Target, Tail component: MDLVEQVYEALAKDTKLTELLADGKEGIRADLTSYSGRYPVLCYQVISDVPHLFGDDLELARRVTVQISVLTRNGSDAEIVVRVQKIMNSLGWTRESTNRIMDGKIRVTVIRFIVAEVEYE

Starting nanobody, numbered sequentially along the chain: QVQLQESGGGLVQAGGSLRLSCTYSGQGFRNYIMGWFRQAPGKERETVATIFGNPSSTQYADAVKGRFTISRDNAKDTVYLEMNSLKPEDTAVYYCASYSVLSRSPTPDNWGQGTQVTVSS

The two are predicted to dock like this:
């Protein structure tokens, strides 16, 4: 029931997405510290996981923000970005923001998604 | 603009069952957290049940656990409350409400006008 594992599995199993990545499924990474530099590549990170909803009889929920970074060197990232958004929406995540950064010749499209879920122990 | 409309309230004998419906009009129903609330005469409004973007992710007030079931139909933009084993203390106006996961407020963003449920002994 790990939300991050569900995100990874959904991205990795989508063949239309993985066919757009230079290393296919292996291009969906939790970090880039040992990455070889082949593009396109995705990085996913939990950037916020906080309690939400209280003051009632209900149990606390958690509000989780996942950031997905799409890194491309040449050509457009548009098809990858659209596919990521489609996959995440089908999992029930809401897009919070999209920002684009250039790091030298690397285009980085940073997309943030939010979900709220029941917190079970 | 989000609008919520409840239906299905009425008079029912103790031990009976009733199903409330709430139609959502607006964009993005699938990504909204939906809830049912109730207010008995002379009491504060209280949360009854909440359903998240993932329909399996639900919360219930202790007083209704095992008797009430919240569900949603994303194709019809509708949320339901199936109430079984009704008791006189369940008598209240029942409200449908929605939360945006983007809001940091602990209270719903939108409310319906309510539907009366009366449980006779």
């Amino acid at each position: 029931m790990d939300l991050v594992e569900q995100v990874y599995e959904a991205l990795a199993k989508d063949t239309k997405l993985t066919e757009l990545l230079a290393d296919g499924k292996e291009g969906i990474r939790a970090d880039l510290t040992s990455y070889s530099g082949r593009y396109p590549v995705l990085c996913y990170q939990v950037i916020s996981d906080v309690p939400h909803l209280f003051g009632d009889d209900l149990e606390l929920a958690r509000r989780v923000t996942v950031q997905i970074s799409v890194l491309t060197r040449n050509g457009s990232d548009a098809e990858i970005v659209v596919r990521v958004q489609k996959i995440m929406n089908s999992l029930g995540w809401t897009r919070e923001s999209t920002n684009r950064i250039m790091d030298g010749k690397i285009r980085v499209t940073v997309i943030r998604f939010i979900v709220a879920e029941v917190e079970y122990e | 603009q989000v609008q919520l409309q409840e239906s299905g309230g009425g008079l029912v004998q103790a031990g009976g069952s009733l199903r409330l419906s709430c139609t959502y009009s607006g964009q993005g129903f699938r990504n909204y957290i939906m809830g049912w609330f109730r207010q008995a005469p002379g009491k504060e409004r209280e949360t009854v049940a909440t359903i998240f973007g993932n329909p399996s992710s639900t919360q219930y007030a202790d007083a209704v656990k095992g008797r009430f079931t919240i569900s949603r139909d994303n194709a019809k933009d509708t949320v339901y409350l199936e109430m079984n084993s009704l008791k006189p203390e369940d008598t209240a106006v029942y409200y449908c409400a929605s939360y945006s996961v983007l809001s940091r407020s602990p209270t719903p963003d939108n409310w319906g006008q309510g539907t009366q449920v009366t449980v006779s002994s």

Every structure and binding outcome described here comes from computational prediction rather than measurement.

## Candidate 1

Would you expect Tyr99 to Leu, in the binder's CDR3, to help it engage the target?

Prediction: Yes, it should help. The starting design has no reliably modelled position on the target, whereas Leu99 settles against target Phe54. That hydrophobic spot may accommodate tyrosine's hydroxyl poorly. This candidate becomes the reference, the best design so far, on which the next is built.

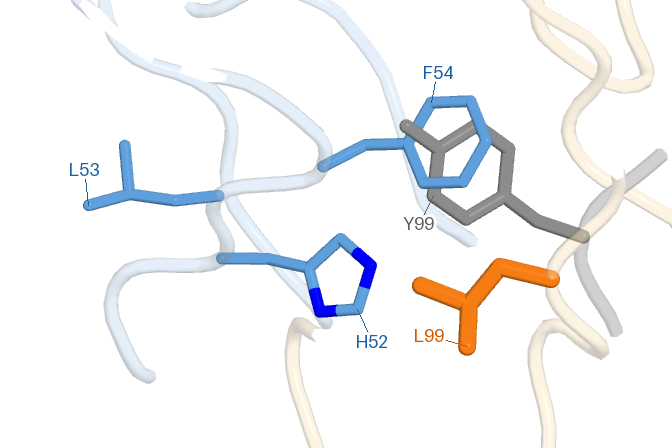
Tyr99 to Leu near target His52, Leu53 and Phe54, with the old side chain gray, the new one orange and target residues blue. In every panel, a dashed line is a polar contact in that particular model; the description keeps to bonds found in a majority of the models.

## Candidate 2

What is the net effect on binding of Leu99 to Phe together with Arg104 to Asp, both in CDR3?

Prediction: A net gain. Phe99 covers target Gly55 as well as Phe54. Arg104 pairs with target Glu96 but sits near the like-charged Arg63; Asp104 instead forms a salt bridge with Arg63. Elsewhere, binder Phe52 gains packing on target Phe54 and Val101 on Ile114, while binder Asn31 shifts from Thr94 to Asn89. Either substitution could explain the gain, and both are carried forward.

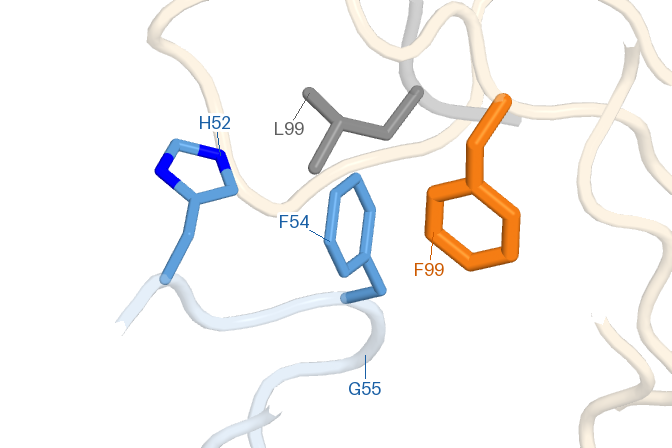
Leu99 to Phe, with target His52, Phe54 and Gly55.

## Candidate 3

True or false: compared with the reference, Arg30 to Asn in CDR1 plus Ser103 to Arg in CDR3 changes binding very little.

Prediction: True. Arg30 only grazes target Asn89 and Ser90, and Asn30 finds no lasting partner. Arg103 loses serine's backbone hydrogen bonds to target His52 and Arg63, and the Asp104 salt bridge disappears. New contacts, including a hydrogen bond from binder Ser57 to target Glu117, may compensate. The reference stands.

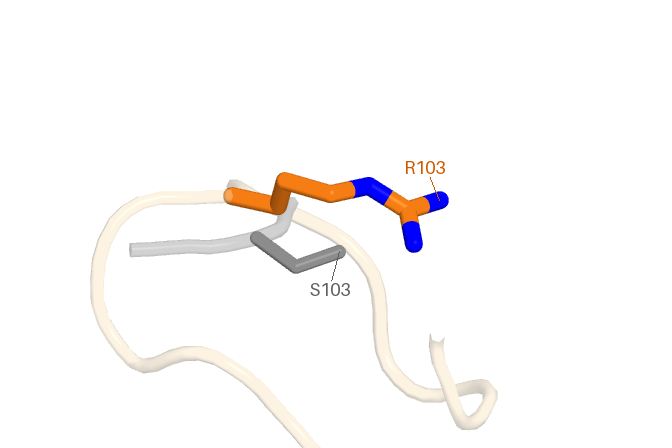
Ser103 to Arg, with no target residue close enough to draw.

## Candidate 4

In deciding which designs to keep, should we expect the CDR2 variant Thr58 to Trp to bind worse than the reference?

Prediction: No, about the same. Threonine and tryptophan alike merely brush target Val118, so the large ring apparently finds little surface to bury. The binder keeps Thr58.

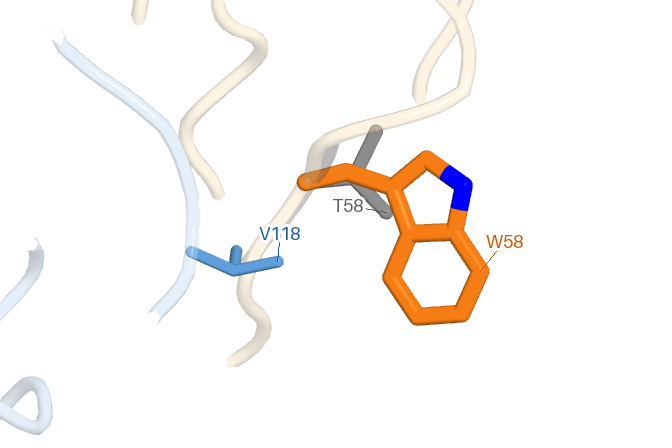
Thr58 to Trp, with target Val118.

## Candidate 5

Does Ile33 to Asn, in CDR1, give the binder better affinity than the reference has?

Prediction: No, far poorer affinity. Ile33 rests against target Phe54, and with asparagine the binder has no dependable placement. A polar amide probably suits this aromatic neighbour badly, since burying it costs hydrogen bonds to water. Ile33 stays.

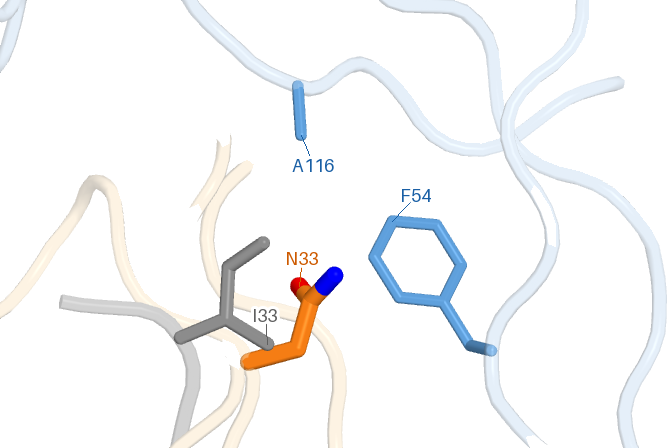
Ile33 to Asn, with target Phe54 and Ala116.

## Candidate 6

Could Arg30 to Ser in CDR1, combined with Val101 to Ala in CDR3, weaken the interaction?

Prediction: Yes, it likely weakens it greatly, and no convincing complex forms. Arg30 contributes little contact, but Val101 lies against target Thr94 and Ile114 and hydrogen-bonds to Arg63 through its backbone. Trimming valine is the more plausible cause, though the pairing leaves that unproven. Neither is kept.

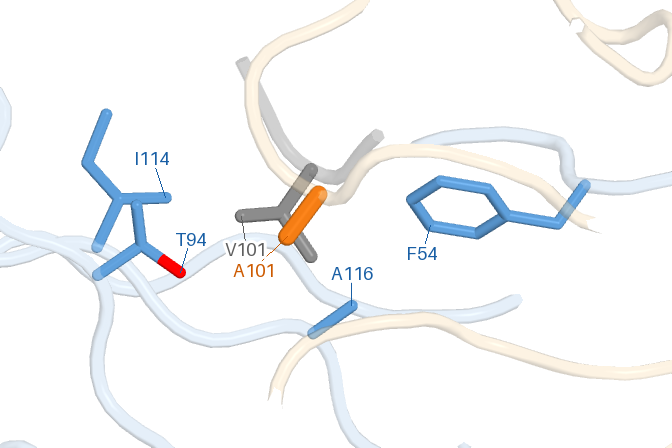
Val101 to Ala, with target Phe54, Thr94, Ile114 and Ala116.

## Candidate 7

Would you expect Ile33 to Tyr in CDR1, with Pro106 to Val in CDR3, to help the binder engage the target?

Prediction: No, it should severely hinder engagement. The reference has Ile33 against target Phe54, while Pro106 lies on Leu53 and makes a backbone-to-backbone hydrogen bond with Gly55. The candidate cannot be placed with confidence. Tyrosine may crowd the interface, valine may loosen the loop, or both. The reference is unchanged.

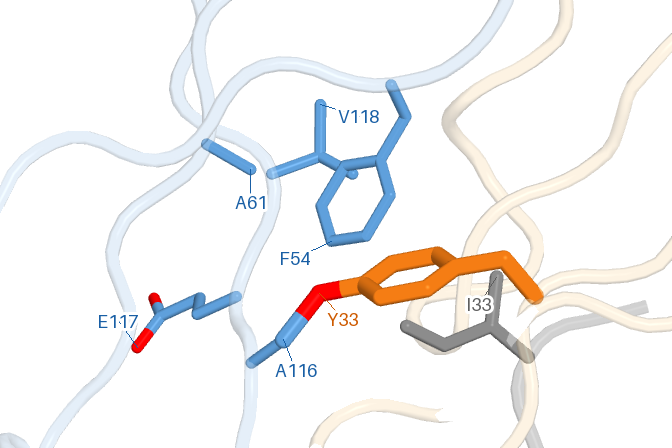
Ile33 to Tyr, with target Phe54, Ala61, Ala116, Glu117 and Val118.

## Candidate 8

What is the net effect on binding when the reference receives Pro106 to Phe alone?

Prediction: A net loss. Phe106 still contacts target Leu53, but the backbone hydrogen bond with Gly55 goes, as does the one from binder Ser103 to target His52. Proline's ring restricts the backbone and probably holds CDR3 in a shape that makes these bonds. Pro106 stays.

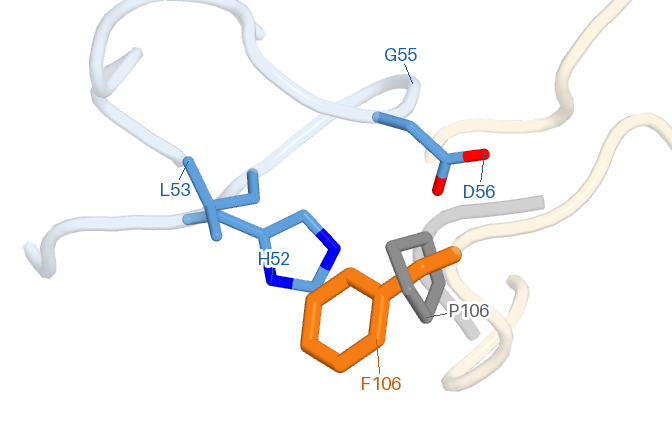
Pro106 to Phe, with target His52, Leu53, Gly55 and Asp56.

## Candidate 9

True or false: Val101 to Pro, in CDR3, makes very little difference to binding.

Prediction: True. Pro101 keeps valine's contact with target Thr94 but gives up Ile114 and the backbone bond to Arg63. Binder Gln59 and Ser103 also lose contacts, while Ile33 reaches target Ala116, Thr47 reaches Gly55 and Ser57 bonds to Glu117. These shifts seem to cancel, and Val101 is retained.

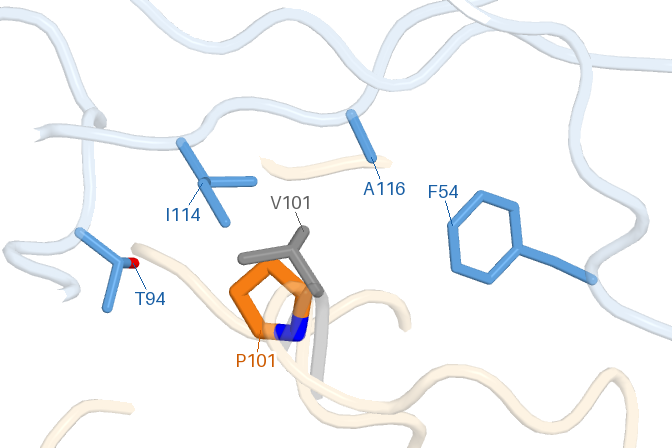
Val101 to Pro, with target Phe54, Thr94, Ile114 and Ala116.

## Candidate 10

Should the Val101 to Met variant bind the target worse than the reference?

Prediction: Yes, worse. Methionine extends beyond target Thr94 and Ile114 to Val115 and Ala116, but lacks the backbone bond to Arg63. Binder Leu102 also comes away from Thr94 and Ile114, and Ser103 from target His52. The longer side chain seems to gain its contacts by displacing its neighbours, which compact valine and proline disturb less. Val101 stays.

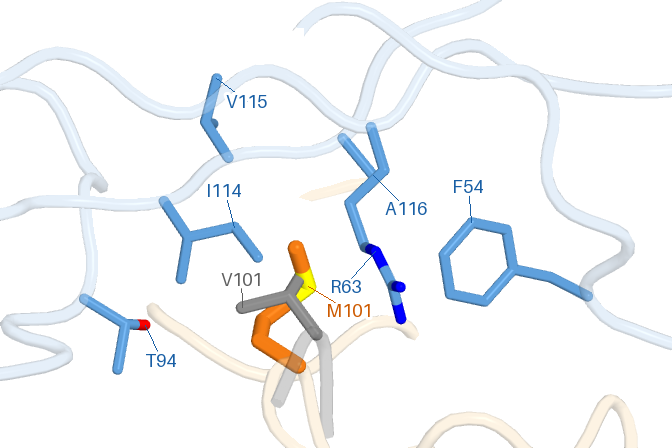
Val101 to Met, with target Phe54, Arg63, Thr94, Ile114, Val115 and Ala116.

## Candidate 11

Does Arg30 to Ile, in CDR1, improve on the affinity of the reference?

Prediction: Yes, better affinity. Where arginine skims target Asn89 and Ser90, isoleucine packs against Gly92. Binder Asn31 now hydrogen-bonds to the backbone of target Gly92 and Trp93, and Ile33 reaches Ala116. Glycine leaves its backbone exposed, and a branched nonpolar side chain resting there plausibly seats CDR1 more closely. This is the new reference.

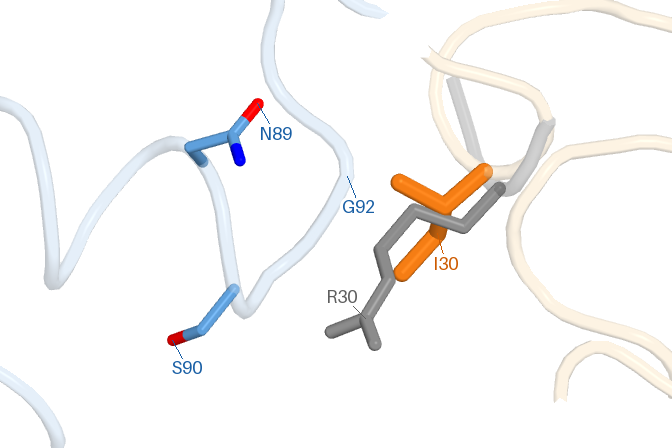
Arg30 to Ile, with target Asn89, Ser90 and Gly92.

## Candidate 12

Could Leu102 to Ile, in CDR3, weaken the interaction with the target?

Prediction: Yes, it likely does. Ile102 preserves the backbone bond to target Arg63 and the packing on Thr94, but misses Glu96 and Ile114. Binder Ile33 also loses Ala116, and Ser57 loses Glu117. The isomers are similarly hydrophobic, so shape is the likely cause: leucine branches farther from the backbone, which may let it span these strand residues. Leu102 stays.

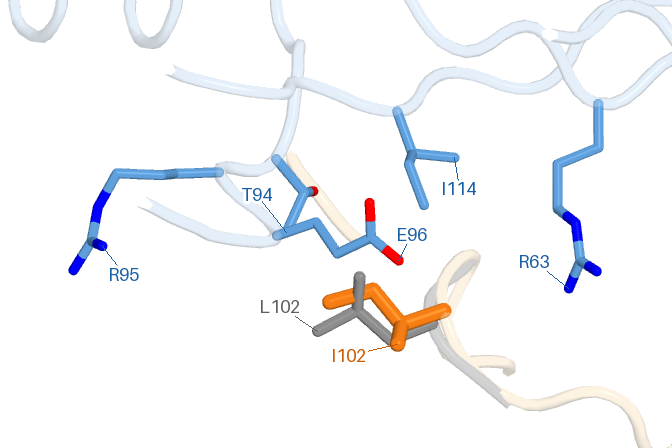
Leu102 to Ile, with target Arg63, Thr94, Arg95, Glu96 and Ile114.

## Candidate 13

Would you expect Ile33 to Val, in CDR1, to help the binder engage the target?

Prediction: Yes, it should help. Valine holds on to target Phe54 while giving up Ala116, and binder Ser105 gains a backbone hydrogen bond to target His52. The contacts do not fully explain the gain; perhaps a smaller side chain that remains nonpolar lets the surrounding loops settle. Val33 joins the reference.

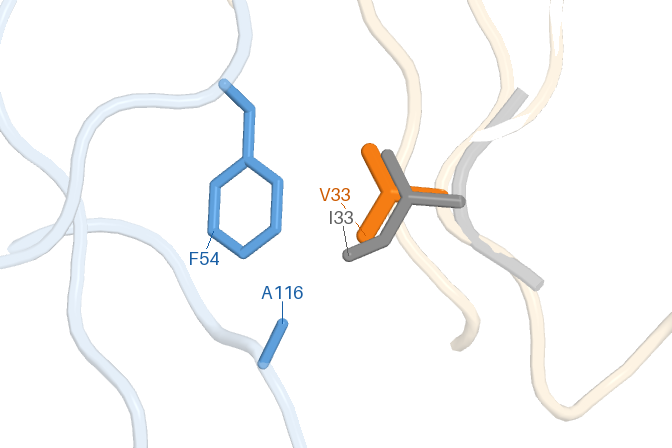
Ile33 to Val, with target Phe54 and Ala116.

## Candidate 14

What is the net effect on binding of Phe52 to Leu in the binder's CDR2?

Prediction: A large net loss. Leucine still meets target Ala116, Glu117 and Val118, but not Phe54 or Ala61, and binder Val101 loses Ala116. Binder Glu46 no longer sits near the like-charged target Asp57, yet that relief is not enough. The broad ring appears necessary to bridge the target's Phe54 loop and the neighbouring strands. The binder keeps Phe52.

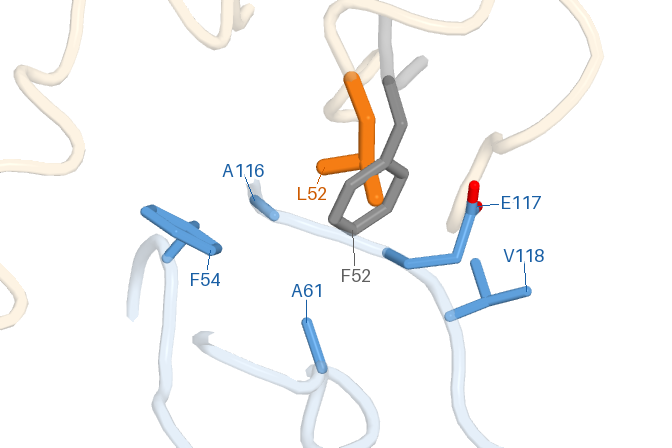
Phe52 to Leu, with target Phe54, Ala61, Ala116, Glu117 and Val118.

## Candidate 15

True or false: Asp104 to Trp, in CDR3, leaves binding much as it is in the reference.

Prediction: False; binding deteriorates sharply, and no reliable binding position remains. Tryptophan cannot replace aspartate's salt bridge with target Arg63. Candidate 3 loses that bridge at little net cost, however, so the ring's bulk may matter as well as the missing charge. Asp104 stays.

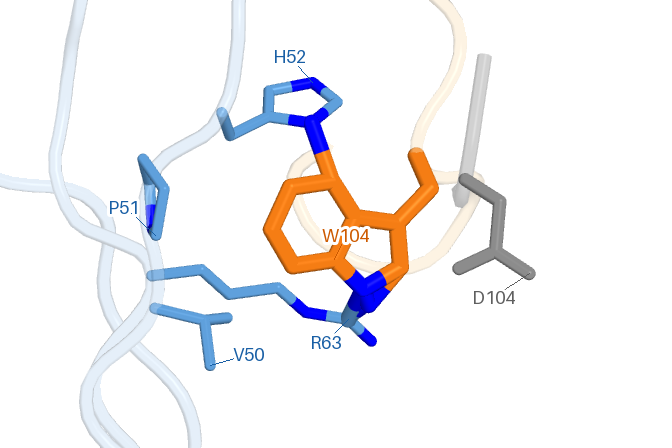
Asp104 to Trp, with target Val50, Pro51, His52 and Arg63.

## Candidate 16

Should the CDR3 variant Phe99 to Leu bind worse than the reference?

Prediction: Yes, far worse. Phe99 lies across target Phe54 and Gly55, and with leucine the modelled complex becomes uncertain. Leucine improves on tyrosine in candidate 1, but here falls well short of phenylalanine. Together these results suggest a preference for a flat ring without a hydroxyl. Phe99 stays.

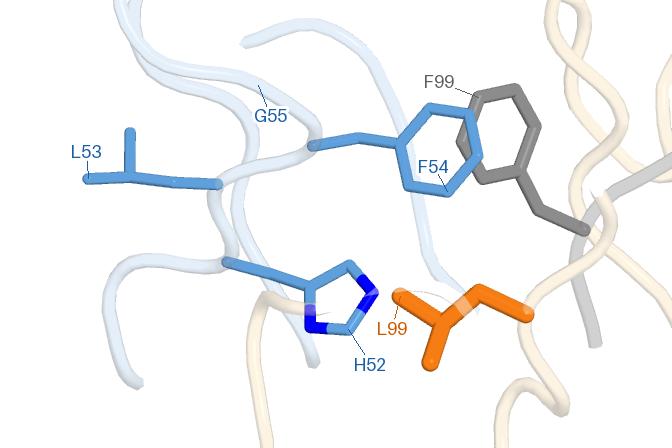
Phe99 to Leu, with target His52, Leu53, Phe54 and Gly55.

## Candidate 17

Does Phe99 to Ala with Ser105 to Arg, both in CDR3, give better affinity than the reference has?

Prediction: No, far poorer affinity, with no trustworthy placement. Alanine removes the ring that covers target Phe54 and Gly55, and arginine puts a long, charged side chain where serine's backbone bonds to His52. Candidate 16 suggests that losing the ring could suffice, leaving the effect of Arg105 unknown. Neither is kept.

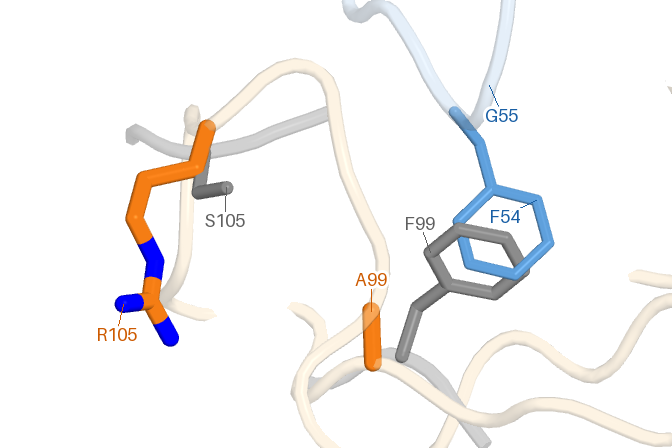
Phe99 to Ala and Ser105 to Arg, with target Phe54 and Gly55.

## What the predictions favor

The best design overall is candidate 13: QVQLQESGGGLVQAGGSLRLSCTYSGQGFINYVMGWFRQAPGKERETVATIFGNPSSTQYADAVKGRFTISRDNAKDTVYLEMNSLKPEDTAVYYCASFSVLSDSPTPDNWGQGTQVTVSS

It differs from the start by Arg30 to Ile, Ile33 to Val, Tyr99 to Phe and Arg104 to Asp. It is predicted to bind far better, although its modelled interface is only moderately confident.

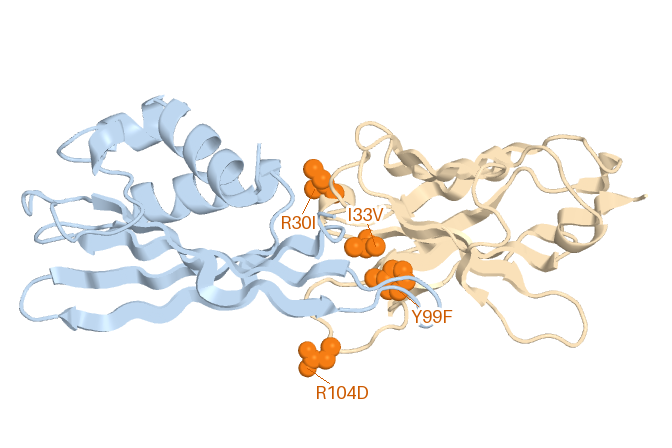
The whole final complex, with the target pale blue, the binder pale orange and side chains that differ from the start as orange spheres.

The predictions favor a nonpolar enclosure around target Phe54, built from phenylalanines at binder positions 52 and 99 and a small valine at 33. Along the target's Thr94 and Ile114 strands, they favor a compact residue at 101 and leucine at 102. Binder Ile30 rests on target Gly92 beside the hydrogen bonds made by Asn31, Asp104 complements target Arg63, and Pro106 supports backbone pairing with Gly55.

They disfavor leucine in place of either phenylalanine, polar asparagine at 33, long methionine at 101, isoleucine at 102, and bulky rings at 104 or 106. Extra bulk at binder position 58 brings no predicted benefit. This target appears to want closely fitted side chains that leave their neighbours' packing and backbone hydrogen bonds intact.